The starting design was a nanobody (VHH) whose CDR1 and CDR3 lay against the strands and adjoining loops of its target, the molybdopterin synthase sulfur carrier subunit from Mycenaceae. All structures and binding outcomes described here were computed by a predictive model rather than measured.

Target sequence: MDVQDKVEINVLYFAAASTATGLSQETISVPLNLPLSRLGNILVARHPKATDLSKILDGSQWSVDEEMVDEPETVELKGGEEVAIICPVSGG

Starting design: EVQLVESGGGLVQPGGSLRLSCAASGFIFNRARMSWVRQAPGKGLEWVATIKGGDNATDYVDSVKGRFTISRDNAKKSLYLQMNSLRAEDTAVYYCAKIFHFLNIILYRGQGTLVTVSS

Here is the predicted structure of the unmutated complex.
Amino acid sequence: MDVQDKVEINVLYFAAASTATGLSQETISVPLNLPLSRLGNILVARHPKATDLSKILDGSQWSVDEEMVDEPETVELKGGEEVAIICPVSGG
Amino acid sequence: EVQLVESGGGLVQPGGSLRLSCAASGFIFNRARMSWVRQAPGKGLEWVATIKGGDNATDYVDSVKGRFTISRDNAKKSLYLQMNSLRAEDTAVYYCAKIFHFLNIILYRGQGTLVTVSS
């Protein structure tokens, strides 16, 4: 059995996601090779007071290192990535 | 907490040179696309130069091409702007910045460093 290594990533929050978490960014530790599609559950667990965050993430798009990701299940996090939650914006 | 701290500004004569530095902390610097922006007196912010984190590809506003060079040192978490052949119109406060490019949003910006090119 392989030992689960941890890596750090930057997470950027915009619009409703920033409002829900109270953050514009954070550095977090995640398992090495975590599929991007599973990052949302980790973020929701980290922010229990952000009660709308799960719904906001469901309606959001994701980018990694400023490139949009069409199929998050195909991307694995290796450490050092900048992951942005791109929410629909109203009026902005 | 994210900090960007610029230094190296000052007063120079036209044709002179300055090297600006920016110390970064509080985020993963190596992969971040970093930029210099400037604000001349009475003007809005103008993008000057950008360097990508991965391949270190650079891009510049036309008015500084051939005169300014953006560079970075990931080990020192530092961004640089070498400014040569300075002109009066280069007078501005220069800011080290992290811009989220496709949203055109400045995420982080330092306090700035003043460059004055006299006459």

Residues are numbered sequentially along each chain, not by an antibody scheme. In CDR3, Phe100, Leu103 and Leu107 covered a hydrophobic patch around target Phe14, flanked by binder Phe102 and Tyr108, and the backbone of binder His101 hydrogen-bonded to target Glu66. Binder Arg31, Arg33 and Lys98 faced the target's acidic Asp65, Glu66 and Glu82, while Ile28 of CDR1 lay along the strand carrying target Asn10.

## Trial 1: K98N

Lys98 in CDR3 formed salt bridges with target Glu66 and Glu82. With K98N, the model rated the design much less likely to bind, and the starting design remained the baseline. No reliable pose emerged. The shorter, neutral asparagine probably could not replace a positive charge reaching toward these carboxylates.

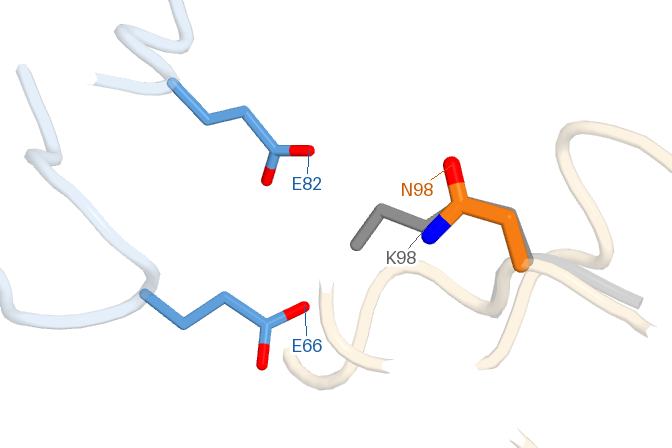
K98N beside target Glu66 and Glu82, with the old side chain in gray, the new one in orange and target residues in blue. Each close-up shows one of several predicted models, with close polar atoms joined by dashes; a bond that most other predictions lack is treated as absent in the text.

## Trial 2: F102V

F102V replaced a CDR3 ring that rested on target Glu66 and Met68. By the model, the variant was more likely to bind, and it became the baseline. Valine touched only Glu66, suggesting that an aromatic ring was unnecessary here, although the contacts did not explain the gain.

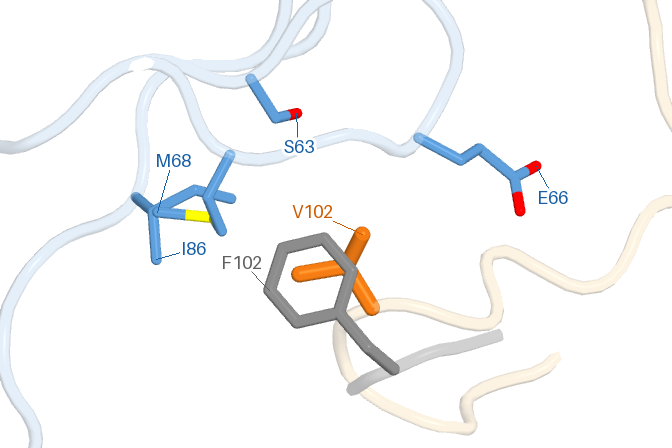
F102V with target Ser63, Glu66, Met68 and Ile86.

## Trial 3: F100Y

Binder Phe100 sat among target Leu12, Phe14, Glu66, Ala84 and Ile86, and F100Y added a hydroxyl to its ring. Binding was predicted to be less likely, so the baseline stood. Tyrosine gained a hydrogen bond to target Ser63 but lost Ile86. The new bond may not have repaid the cost of placing a polar group in a largely nonpolar site.

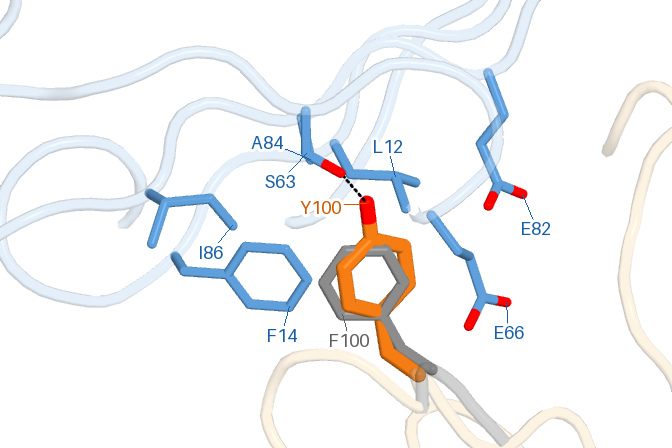
F100Y with target Leu12, Phe14, Ser63 and Ile86.

## Trial 4: I99T

I99T altered a CDR3 residue that only grazed target Glu66. The model judged this design more likely to bind, and the substitution was carried forward. Threonine remained just as peripheral. Elsewhere, binder Tyr108 gained a hydrogen bond to target Ser24, binder Arg31 left target Glu81, and binder Lys98 lost its salt bridge to target Glu66. The benefit was probably indirect, perhaps arising from a shift of the loop.

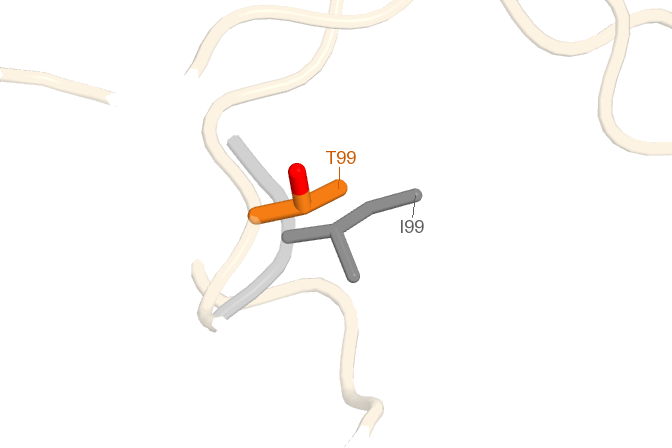
I99T, with no target residue near enough to be drawn.

## Trial 5: V102P

V102P put proline in place of the binder valine lying against target Glu66. The predicted likelihood of binding was essentially unchanged, and valine was retained. Proline made the same contact, suggesting that this part of the loop tolerated a constrained backbone.

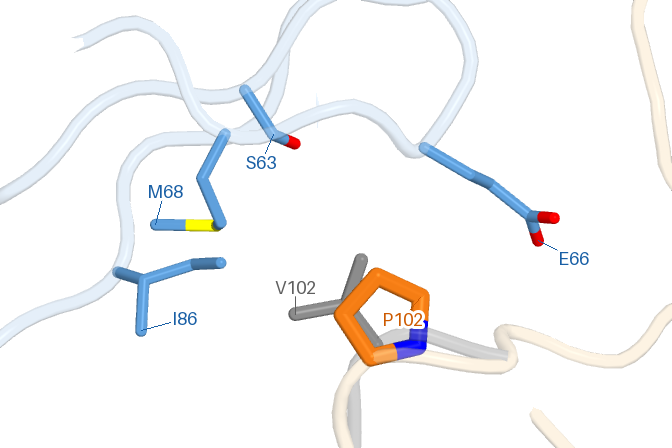
V102P with target Ser63, Glu66, Met68 and Ile86.

## Trial 6: F100H

F100H exchanged the binder's phenyl ring, seated on target Leu12, Phe14, Glu66, Ala84 and Ile86, for an imidazole. The variant was far less likely to bind, by the model, and was set aside. It could not be placed with confidence. Histidine was presumably too small and polar for this patch.

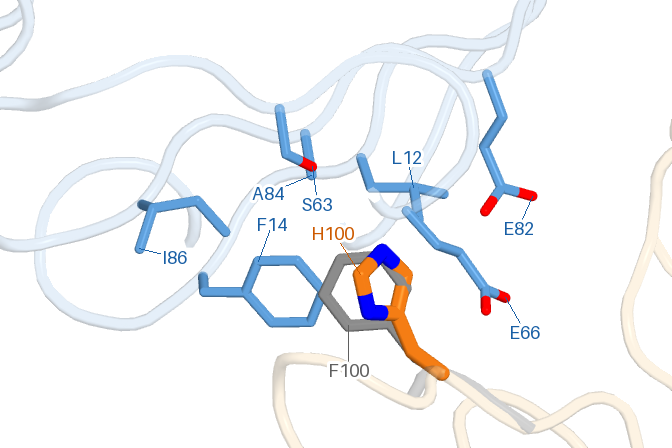
F100H with target Leu12, Phe14, Ala84 and Ile86.

## Trial 7: Y108L

Binder Tyr108 hydrogen-bonded to target Ser24 and leaned on Gln25 beside it. Y108L made binding less likely in the model and was not kept. Leucine had no consistent target contact, although binder Lys98 gained a hydrogen bond to Gln25. This polar edge appeared to suit tyrosine's reach and hydrogen-bonding ability.

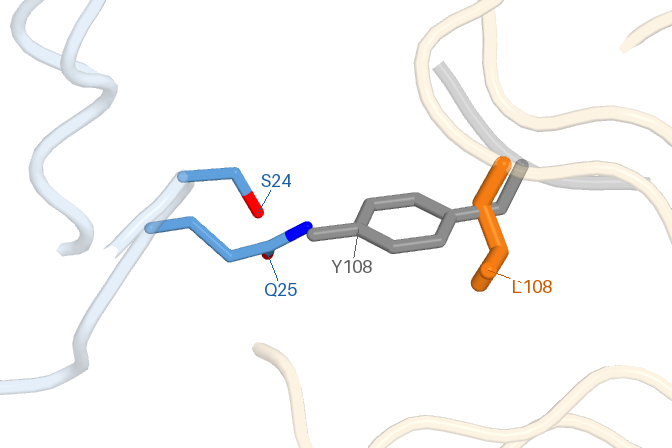
Y108L with target Ser24 and Gln25.

## Trial 8: R31L

In CDR1, Arg31 made a salt bridge with target Asp65, hydrogen-bonded to the target backbone at Gly79 and touched Gly80. After R31L, the modelled likelihood of binding fell sharply, and arginine stayed. No dependable pose was obtained, plausibly because leucine offered no polar partner to the carboxylate or the backbone.

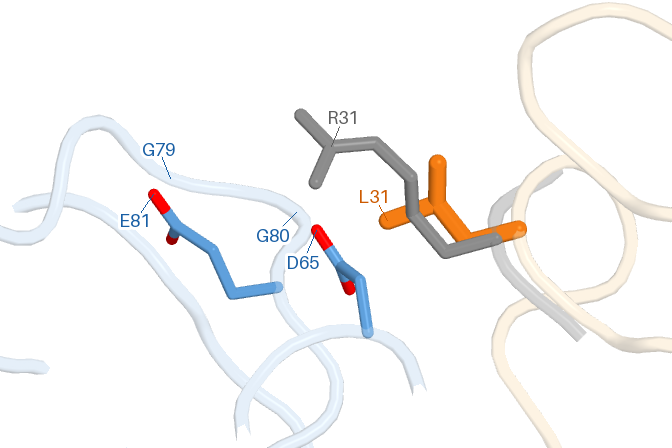
R31L with target Asp65, Gly79, Gly80 and Glu81.

## Trial 9: I28H

I28H changed the CDR1 residue nestled against target Glu8, Ile9, Asn10, Thr27 and Gly80. The model found the variant less likely to bind, leaving the baseline in place. Histidine kept only Asn10 and Thr27, and binder Tyr108 lost its hydrogen bond to target Ser24. A flat, polar ring seemed to fit this surface less well than a branched aliphatic chain.

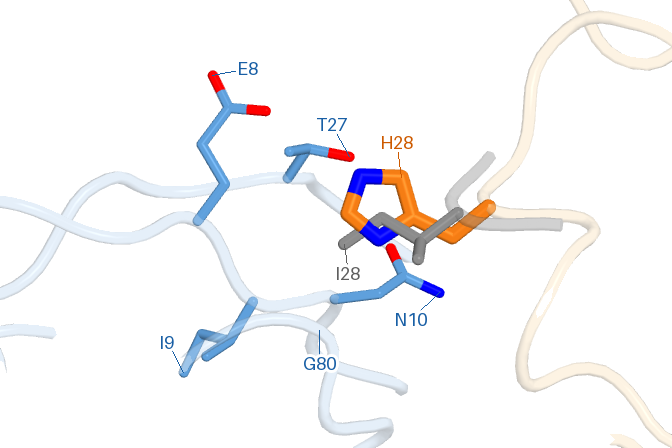
I28H with target Glu8, Ile9, Asn10, Thr27 and Gly80.

## Trial 10: F100M

F100M substituted a flexible chain for the binder ring that contacted target Leu12, Phe14, Glu66, Ala84 and Ile86. Predicted binding became much less likely, and phenylalanine was retained. Methionine reached only Leu12 and Phe14. Target Glu66 gained a hydrogen bond to the backbone of binder Val102 but lost its packing against binder Arg33. Hydrophobicity alone was apparently insufficient without a broad ring to span the patch.

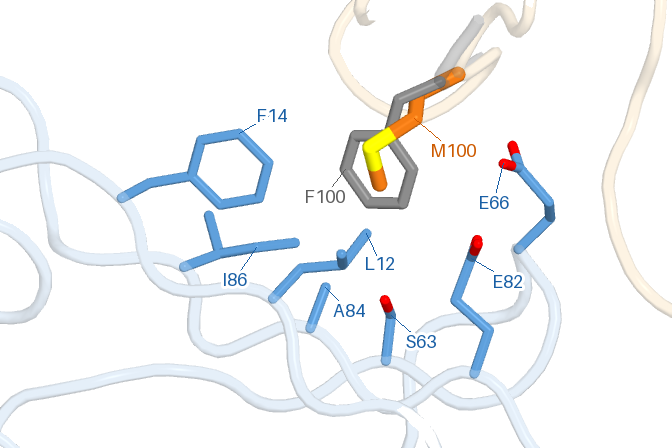
F100M with target Leu12, Phe14, Glu66, Ala84 and Ile86.

## Trial 11: L107F

Binder Leu107 lay on target Leu12 and Phe14. The L107F variant was less likely to bind, according to the model, and was dropped. Phenylalanine preserved those contacts and added target Ser24 and Gln25, so the contacts did not account for the decline. The larger ring may have crowded its neighbours.

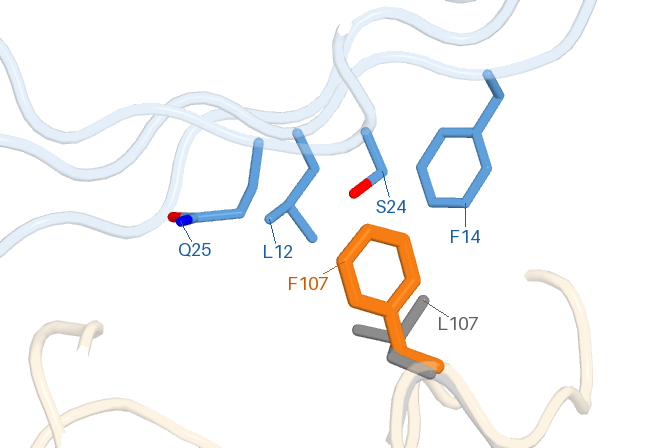
L107F with target Leu12, Phe14, Ser24 and Gln25.

## Trial 12: I105W

I105W enlarged a CDR3 residue that touched target Phe14 in the baseline. The model considered binding far less likely, so isoleucine stayed. Tryptophan found no stable contact. Binder Val102 and Leu103 parted from target Glu66 and Phe14, respectively, and binder Tyr108 lost its bond to target Ser24, although the backbone of binder Ile28 gained one to target Asn10. The bulky indole probably displaced CDR3.

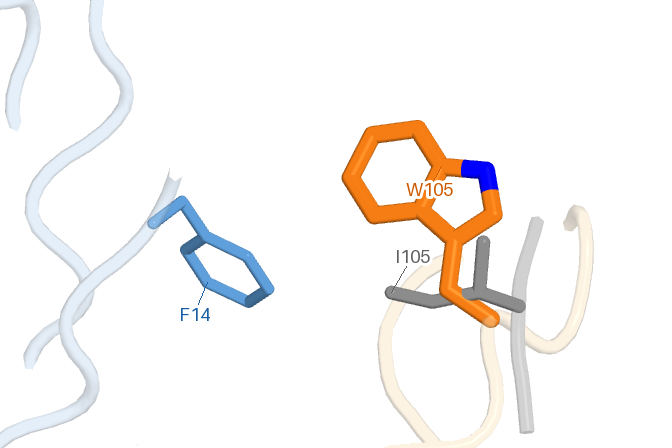
I105W with target Phe14.

## Trial 13: N56G and V102L

N56G changed a CDR2 residue with no persistent target contact, while V102L lengthened the CDR3 side chain on target Glu66. Together they made the design more likely to bind, by the model, and both entered the baseline. Gly56 stayed off the target, Leu102 reached target Met68 as well as Glu66, and binder Arg31 regained target Glu81. Leucine's extra reach was a plausible contributor, but neither substitution was tested alone.

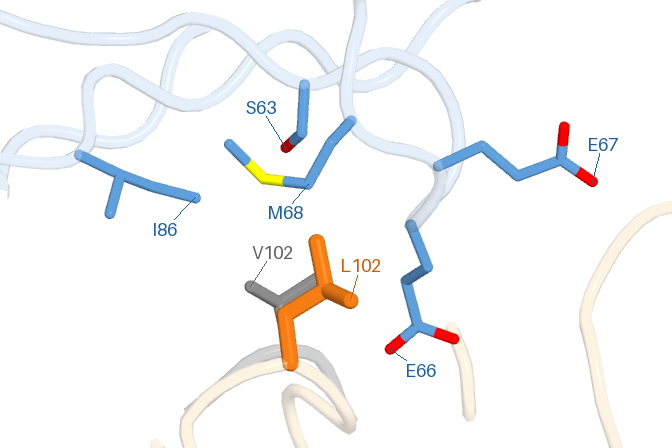
V102L with target Glu66, Glu67 and Met68.

## Trial 14: A32K

Ala32 in CDR1 made only glancing contact with target Glu82. A32K greatly lowered the predicted likelihood of binding and was not adopted. The lysine pressed against Glu82 without forming a salt bridge, and binder Phe100 also met that residue. Binder Tyr108 lost target Ser24 and Gln25, and framework Val2 lost Gln25. Accommodating the long side chain may have tilted the binder away from that edge.

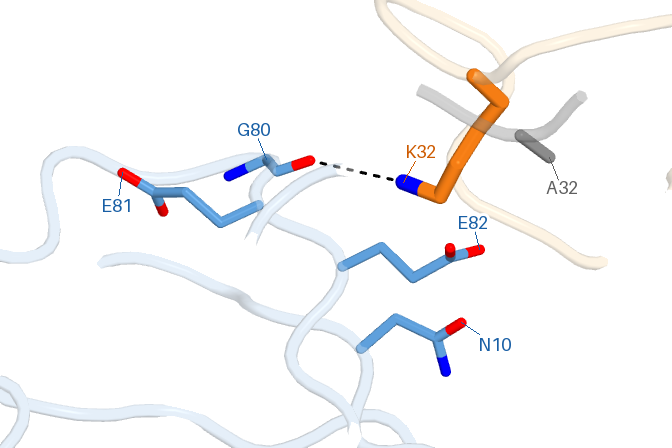
A32K with target Asn10, Gly80, Glu81 and Glu82.

## Trial 15: R33K and L102N

R33K replaced the CDR1 arginine that lay against target Glu66 in a salt bridge, and L102N replaced the CDR3 leucine on target Glu66 and Met68. By the model, the pair left the design much less likely to bind, and neither was kept. No pose was assigned with confidence. Loss of the guanidinium group, loss of nonpolar packing, or both could have been responsible.

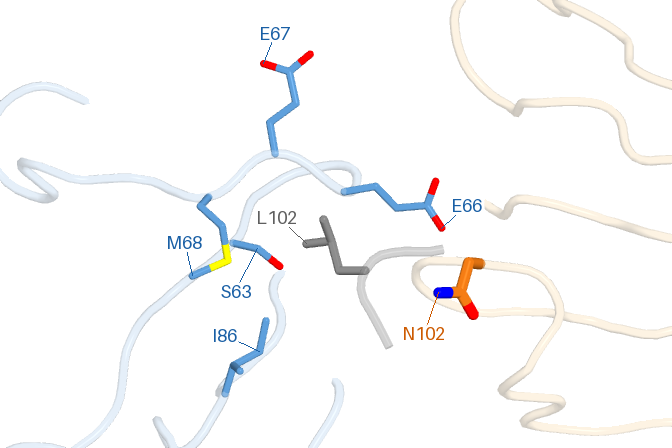
L102N, with the variant laid onto the earlier design's pose, beside target Glu66, Glu67 and Met68.

## Trial 16: R31H and G56N

R31H altered the binder arginine that engaged target Asp65, Gly79, Gly80 and Glu81, while G56N restored asparagine at a CDR2 position without lasting contacts. The model rated the variant about as likely to bind as the baseline, which was retained. His31 hydrogen-bonded to Asp65 and the Gly80 backbone and rested against both residues and Glu81, whereas Asn56 remained unengaged. Hydrogen bonds may have stood in for the salt bridge, although offsetting effects of the two substitutions could not be excluded.

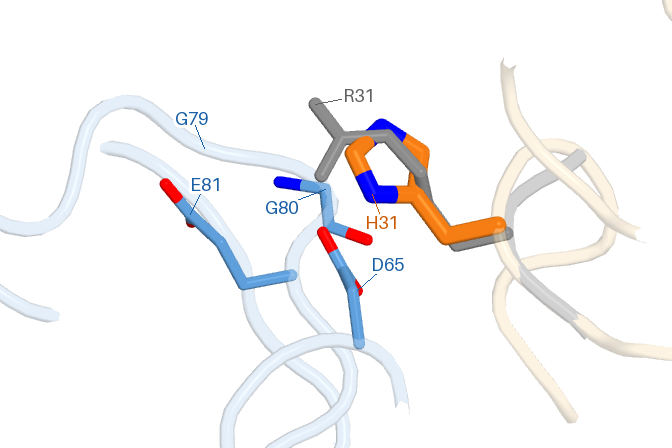
R31H with target Asp65, Gly79, Gly80 and Glu81.

## Final design and target preferences

The best design of the series was that of trial 13, which differed from the start by N56G, I99T and F102L. Its interface was confidently predicted, and the model rated it far more likely to bind than the starting design.

Final design: EVQLVESGGGLVQPGGSLRLSCAASGFIFNRARMSWVRQAPGKGLEWVATIKGGDGATDYVDSVKGRFTISRDNAKKSLYLQMNSLRAEDTAVYYCAKTFHLLNIILYRGQGTLVTVSS

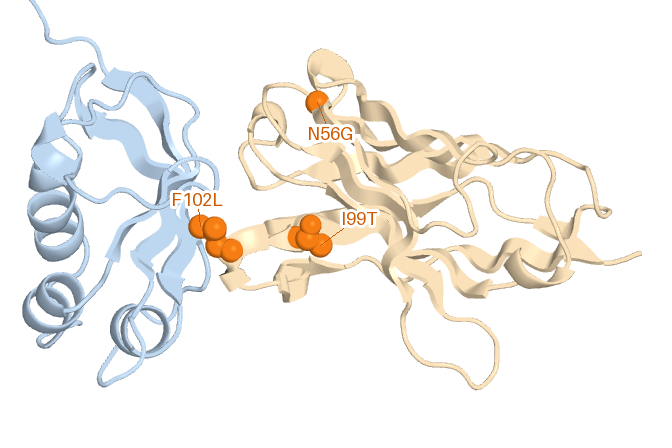
The whole final complex, with the target in pale blue, the binder in pale orange and the side chains that differ from the start as orange spheres.

The predictions favored a hydrophobic centre bordered by polar partners for the target's acidic residues. At the centre, binder position 100 did best with phenylalanine spanning target Leu12, Phe14, Ala84 and Ile86, with binder Leu103, Ile105 and Leu107 gathered around Phe14. Binder position 102 suited a nonaromatic, nonpolar side chain beside target Glu66, and threonine was preferred to isoleucine at 99.

Around this centre, the favored arrangement paired binder Lys98 with target Glu82 and binder Arg33 with target Glu66, although Arg33 was never varied alone. Target Asp65 appeared to call for a charged or hydrogen-bonding partner at binder position 31, either arginine or possibly histidine. At the edges, binder Ile28 and Tyr108 were preferred to their replacements.

The predictions argued against polar or flexible replacements for binder Phe100, asparagine at 98, leucine at 31, and added bulk at 32, 105 or 107, even where the larger residue touched more of the target.